The surface covered by this 70-residue helical minibinder consisted largely of proline-rich loops on a P-loop containing nucleoside triphosphate hydrolase protein from Marasmiineae. All structures and effects of mutations were predicted by computation, not measured.

Target sequence: MILAFLRPFPFARPPRVGFRSQSSFIIQEPPSSAPRIVPTPLIFVSATSWDQTSSRQGFSVLAQMYAEKGYTCLDTDLSIPTDKISALDMMQHFESELSTIVKTSSNPFPPILFARNTICLITQTYISSHPASGLVLISPPSSNHAHGLPEFNYEPQFPIVVVDTPGGMERLQAENRLVKENRVHRIVVDDVEGQEAFVRMEEWMDEIGI

Starting binder, the first lead: MFAEKLFEELEENKVFRRFIKDLKKKGRYDAFYEHFMENYEDEEEDDEELLEEKKEKNLEAIEKYMKSKQ

Predicted starting complex, target first:
Amino acid sequence: MILAFLRPFPFARPPRVGFRSQSSFIIQEPPSSAPRIVPTPLIFVSATSWDQTSSRQGFSVLAQMYAEKGYTCLDTDLSIPTDKISALDMMQHFESELSTIVKTSSNPFPPILFARNTICLITQTYISSHPASGLVLISPPSSNHAHGLPEFNYEPQFPIVVVDTPGGMERLQAENRLVKENRVHRIVVDDVEGQEAFVRMEEWMDEIGI
Amino acid sequence: MFAEKLFEELEENKVFRRFIKDLKKKGRYDAFYEHFMENYEDEEEDDEELLEEKKEKNLEAIEKYMKSKQ
Repeated sequence: MILAFLRPFPFARPPRVGFRSQSSFIIQEPPSSAPRIVPTPLIFVSATSWDQTSSRQGFSVLAQMYAEKGYTCLDTDLSIPTDKISALDMMQHFESELSTIVKTSSNPFPPILFARNTICLITQTYISSHPASGLVLISPPSSNHAHGLPEFNYEPQFPIVVVDTPGGMERLQAENRLVKENRVHRIVVDDVEGQEAFVRMEEWMDEIGI
Repeated sequence: MFAEKLFEELEENKVFRRFIKDLKKKGRYDAFYEHFMENYEDEEEDDEELLEEKKEKNLEAIEKYMKSKQ
């Protein structure tokens, strides 16, 4: 079917010594036993070659669990260029790669993006110039400035939720502009990779009407 | 543009028009339209085989969505 031709299978660009690595994604589609089909895709964004804080940890499991609930999930891993570039140019590079993944999927529905830790900076950059159905920021950085980036000054045009532990959320309330200014929804859980987080994020997606 | 031509052809479909009406009611039309235009911004305008392919794919996805809401 046409969908199969639109996803680059993680594979195809090896092995090119001295060339740029290629980003990849894996699609998890709902099984026939799913209680419903939700057309809005969920895109889980990571960049394991860039972020050493395990930003992708748990995403394959989360994508599988949401697929069983009827969502089409893309579990992505963005690449970095071989040349040294500024933090701002790096975000633009990631934005371009994520845009390519979204276009390649050819899904008519704008996605909900999931990001964790420093990868949240990538999705914040992406939504500043691209439409989305929603944004899930899991344990985001307190500020962009600590990462050599201008502060995120975007006025949200769609729902954003921040997910963190009690201590993490307390820090964000003090230091993160979106949380301080009450521009986002908040989910506070003891384990951002646990069942409660999964359930609360699904409830939030239902509430925003995707 | 390819994206504009595709959108016009989709608008000929009754289910697609109901879908667009529903999006406008929910305030989600602008995001959908911008996303749609981005999806096909680089495609060649006169690729008729690709046009039919994408039309069928889009209608399949939208029909599934509209059916799931019943």

At the outset, binder His35 hydrogen-bonded to the backbone of target Asn107 and Phe109 while nestling among Pro108, Phe109, Pro110 and Pro131. Every mutation below was made in the binder.

## Variant 1

With isoleucine in place of Arg28, alanine in place of His35 and isoleucine in place of Glu53, predicted affinity fell sharply. No reliable pose emerged. Alanine cannot reproduce histidine's hydrogen bonds, nor isoleucine the bond from Arg28 to target Ile208, so either loss may have mattered.

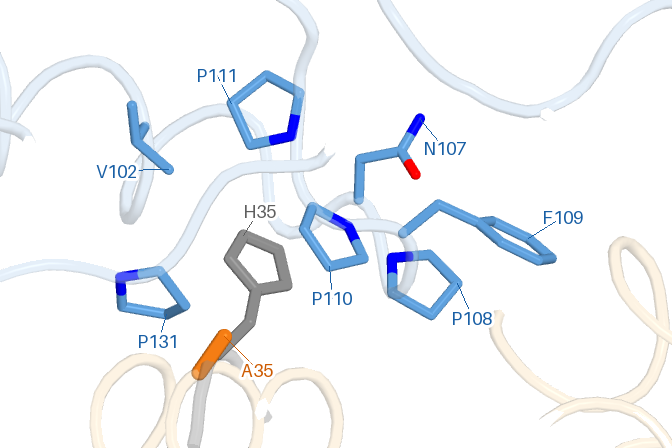
Alanine (orange) in place of His35 (gray), overlaid on the earlier pose, with target residues including Asn107 and Phe109 in blue. These views use one predicted model apiece and draw its polar contacts as dashes; the text goes by what most predictions agree on, which may be fewer bonds.

## Variant 2

Carrying leucine in place of Arg28, methionine in place of Asn39 and tyrosine in place of Lys54, the binder was predicted to bind worse than the current lead. Methionine lay against target Lys103 and Ser106, but apparently did not repay the lost hydrogen bonds from positions 28 and 39 to the target backbone.

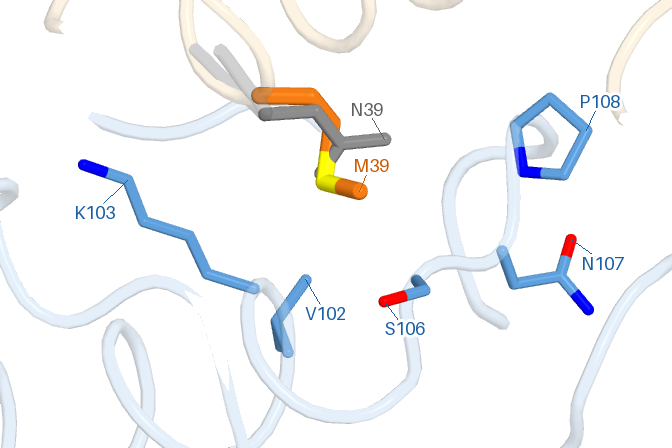
Methionine in place of Asn39, with target Lys103, Ser106 and Asn107.

## Variant 3

According to the model, arginine in place of His35, alanine in place of Glu38 and phenylalanine in place of Tyr40 greatly decreased binding. The binder could not be placed with confidence. Arginine may have suited the target's prolines poorly, and alanine could not keep Glu38's hydrogen bond to target His130.

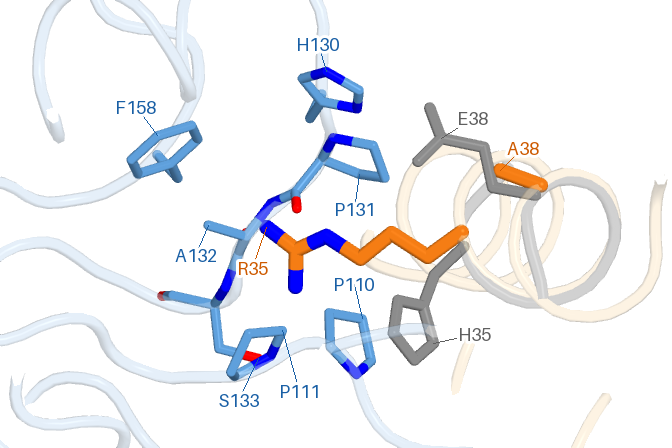
Arginine and alanine in place of His35 and Glu38, overlaid on the earlier pose near target His130 and Pro131.

## Variant 4

Given leucine in place of His35, histidine in place of Glu38 and glycine in place of Lys57, the binder lost much of its predicted affinity. Its pose was uncertain. Leucine's side chain cannot hydrogen-bond, and glycine may have loosened the binder's fourth helix.

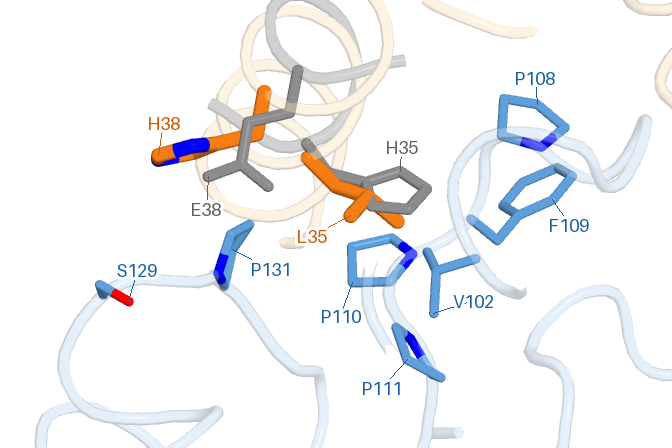
Leucine and histidine in place of His35 and Glu38, with target Pro110 and Pro131.

## Variant 5

Carrying methionine in place of His35, tyrosine in place of Asn39 and tryptophan in place of Lys54, the binder was expected to bind far worse. All three new side chains met the target, but the pose shifted and binder Phe32, Glu34 and Glu38 lost contacts. The added bulk may have displaced the third helix.

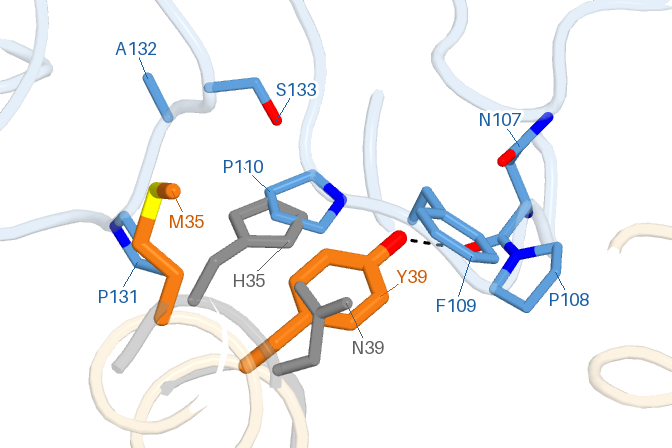
Methionine and tyrosine in place of His35 and Asn39 near target Asn107 and Pro131, with the old binder overlaid on the new pose.

## Variant 6

In the model, valine in place of His35 and glutamine in place of Asp42 strongly decreased binding. No dependable pose was found. Since Asp42 had only grazed target Lys103, losing the well-connected histidine was the likelier cause.

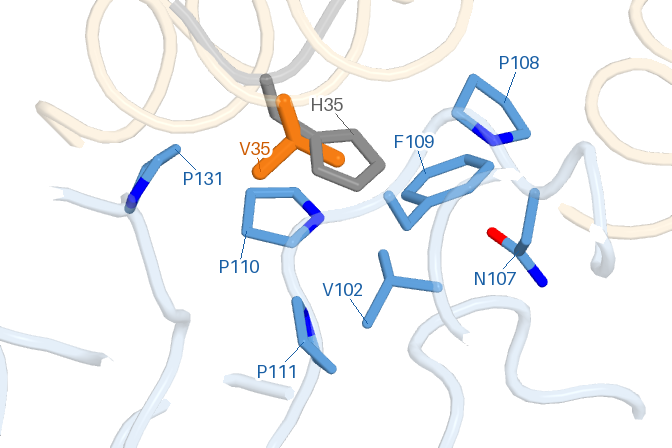
Valine in place of His35, with target Asn107, Phe109 and Pro131.

## Variant 7

With tyrosine in place of Phe19, aspartate in place of Glu53 and leucine in place of Lys54, computed affinity fell. Tyrosine preserved the contact with target Phe109, but binder Ala61 and Tyr65 lost their hold on target Pro108 and Phe109, respectively, suggesting a poorly seated fourth helix.

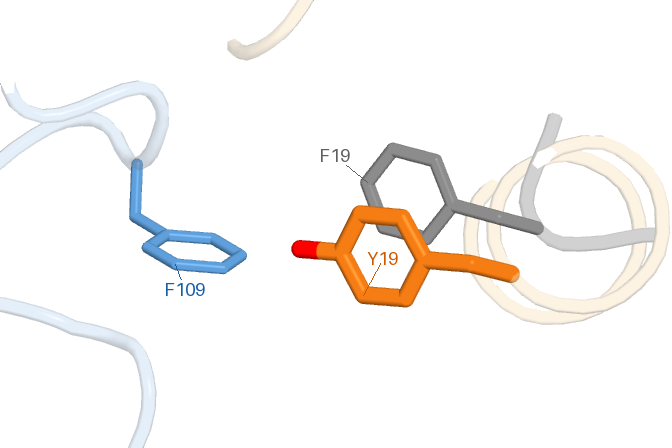
Tyrosine in place of Phe19, with target Phe109.

## Variant 8

Carrying threonine in place of Arg28, valine in place of Ala61 and leucine in place of Tyr65, the binder was predicted to bind far worse. Valine and leucine maintained the nonpolar packing. Threonine lost the backbone hydrogen bond to target Ile208, though binder Lys26 gained one to target Gly209. These contacts did not explain so large a drop.

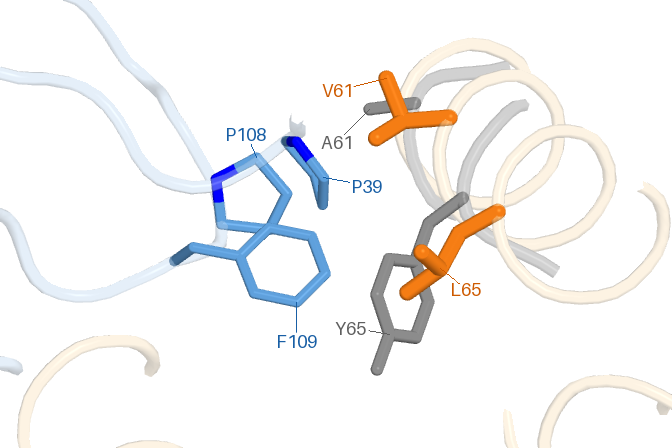
Leucine and valine in place of Tyr65 and Ala61, with target Pro39, Pro108 and Phe109.

## Variant 9

According to the model, valine in place of Asn39 and aspartate in place of Lys64 increased binding. Position 39 traded its hydrogen bond to target Asn107 for packing against Ser106, whose backbone now bonded to binder Tyr40. Aspartate only brushed target Ile37, so valine seemed the likelier contributor, though neither was tested alone. This variant replaced the starting binder as the current lead.

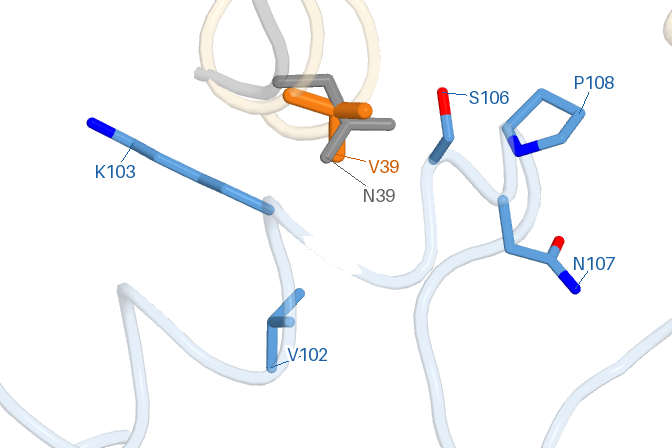
Valine in place of Asn39, with target Ser106 and Asn107.

## Variant 10

With tyrosine in place of Val39, glutamate in place of Tyr40 and threonine in place of Glu41, predicted affinity dropped steeply. The new tyrosine bonded to the target backbone, but positions 40 and 41 disengaged. Binder Glu41 and Asp42 had both formed salt bridges with target Lys103, and losing these may have outweighed the gain.

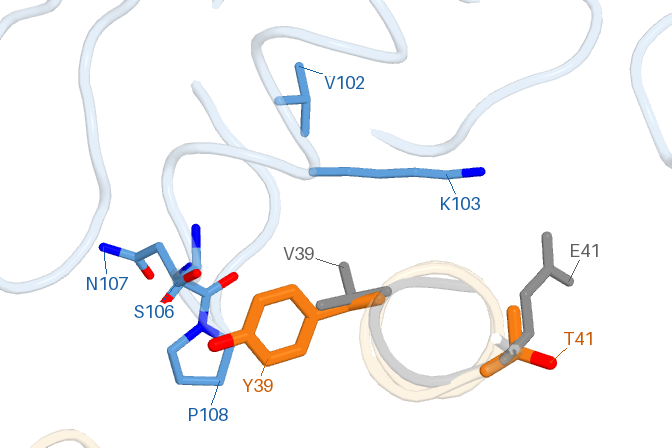
Tyrosine and threonine in place of Val39 and Glu41, with target Lys103, Ser106 and Asn107.

## Variant 11

Carrying phenylalanine in place of Tyr40 and valine in place of both Asn58 and Ile62, the binder was predicted to bind better than the current lead. Phenylalanine gave up the hydrogen bond to target Ser106, while Val58 offered target Pro108 a nonpolar partner. The smaller Val62 withdrew from target Phe109, perhaps letting the helix resettle: binder Ala61 now met that ring, and Asp64 met target Ile37 and Pro39. All three mutations were kept.

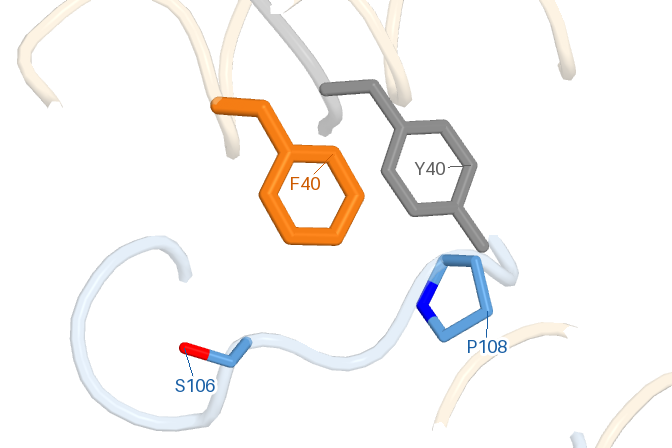
Phenylalanine in place of Tyr40, with target Ser106 and Pro108.

## Variant 12

In the model, leucine in place of each of Glu43, Ala61 and Ser68 increased binding. Where alanine had reached only target Phe109, Leu61 also covered target Pro39, Asn107 and Pro108. Leu68 turned a glancing contact into packing against target Arg36 and Val38, while Leu43 had no lasting contact. Broader nonpolar coverage probably helped, and this variant became the current lead.

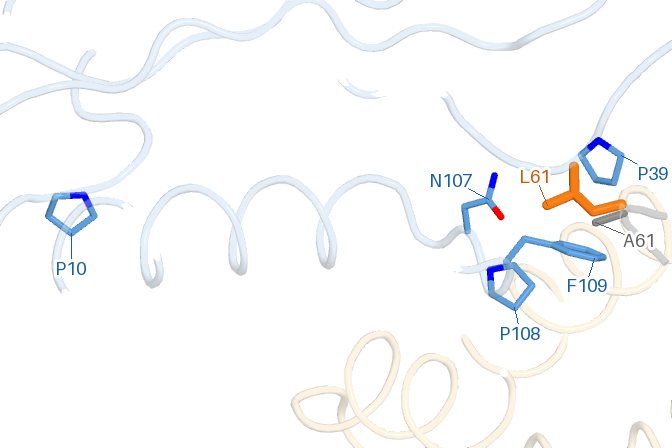
Leucine in place of Ala61, with target Pro39, Asn107, Pro108 and Phe109.

## Variant 13

With valine in place of His35 and methionine in place of Asp64, predicted affinity held roughly steady. Valine lost histidine's hydrogen bonds but still rested against the target's prolines, and methionine reached target Pro39 as well as Ile37. Unlike in variant 6, valine was tolerated, perhaps because packing elsewhere now supported the pose. The current lead stayed.

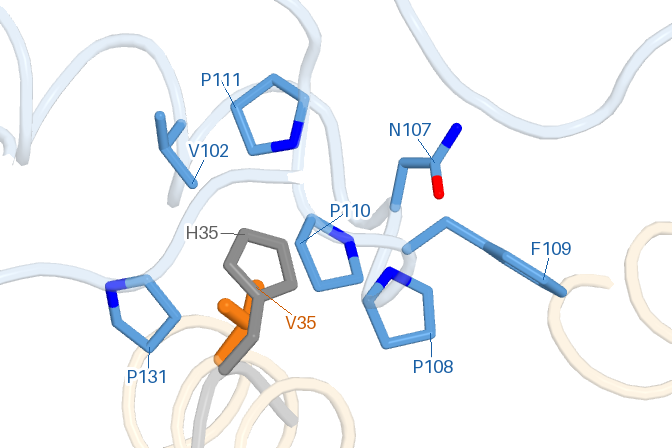
Valine in place of His35, with target Pro108, Pro110 and Pro131.

## Variant 14

Carrying aspartate in place of Glu8, alanine in place of Lys26 and asparagine in place of Ala31, the binder was expected to bind much like the current lead. Positions 8 and 26 had no stable target contact. Asparagine added packing against target Pro131 and a backbone hydrogen bond to Ala132, perhaps offset by the cost of shedding water. The mutations were not kept.

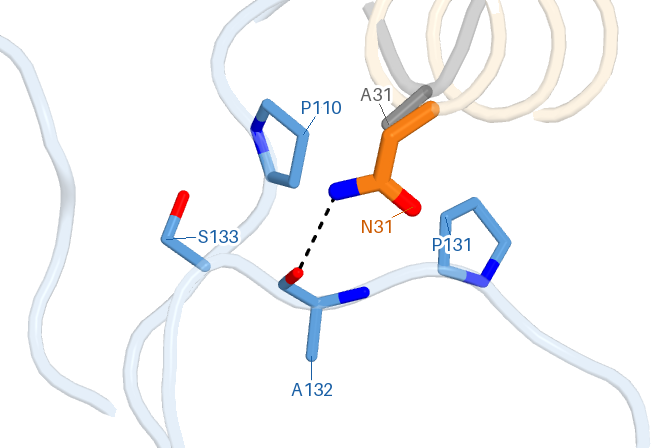
Asparagine in place of Ala31, with target Pro131 and Ala132.

## Variant 15

According to the model, proline in place of Arg28, asparagine in place of His35 and serine in place of Glu41 left binding essentially unaffected. Asparagine partly mimicked histidine, bonding to the backbone of target Pro108 and Phe109. Arg28's hydrogen bonds and Glu41's salt bridge disappeared, suggesting that neither was essential here. The current lead was retained.

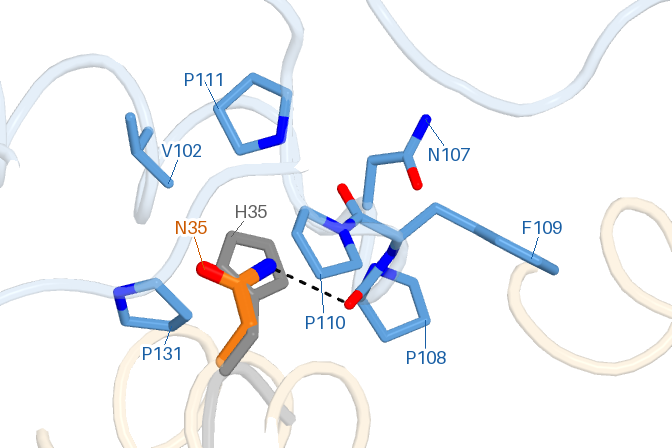
Asparagine in place of His35, with target Pro108 and Phe109.

## Variant 16

With methionine in place of His35, serine in place of Glu38 and histidine in place of Lys54, computed affinity barely moved. Methionine spread across target Val102 and the nearby prolines, possibly balancing lost hydrogen bonds to target Ser106, Asn107, Phe109 and His130. This variant was not carried forward.

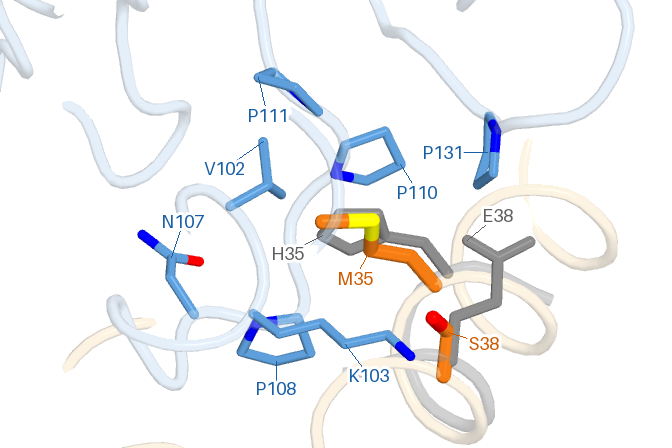
Methionine and serine in place of His35 and Glu38, with target Val102, Lys103 and Pro110.

## The final design

Variant 12 was the best overall, with predicted binding far better than at the start. It combined the mutations of variants 9, 11 and 12.

Final sequence: MFAEKLFEELEENKVFRRFIKDLKKKGRYDAFYEHFMEVFEDLEEDDEELLEEKKEKVLELVEDYMKLKQ

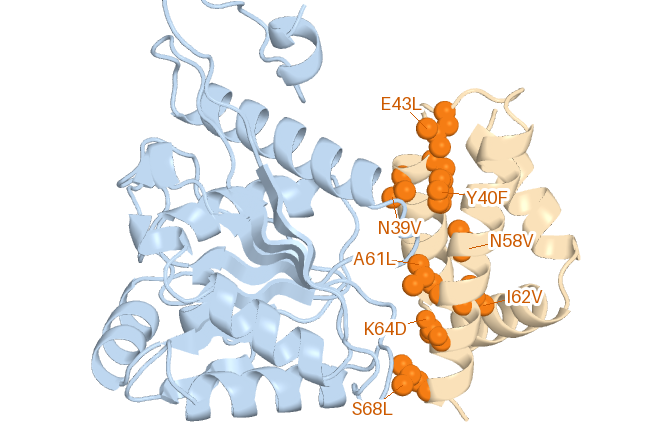
The final complex, with the target pale blue, the binder pale orange and side chains changed from the start as orange spheres.

## What this target wants

The predictions favored nonpolar coverage of target Pro108 and Phe109, supplied by binder Phe19, Phe32, Phe36, Val58, Leu61 and Tyr65. They also favored designs with compact Val39 against target Ser106 and Leu68 against target Arg36 and Val38, although these mutations arrived in groups.

Polar contacts completed the favored interface. Binder Arg28 and Lys57 bonded to the target backbone, Glu38 to target His130 and Lys54 to target Ser106, while acidic Glu41 and Asp42 paired with target Lys103. Binder His35 provided both backbone hydrogen bonds and proline packing. Every variant that replaced it in the starting binder fared far worse, whereas valine, asparagine and methionine were tolerated in the final background.

The predictions thus argued against removing His35 before the surrounding packing was established. They also disfavored combinations that put a large side chain at binder position 39 or gave up both salt bridges to target Lys103.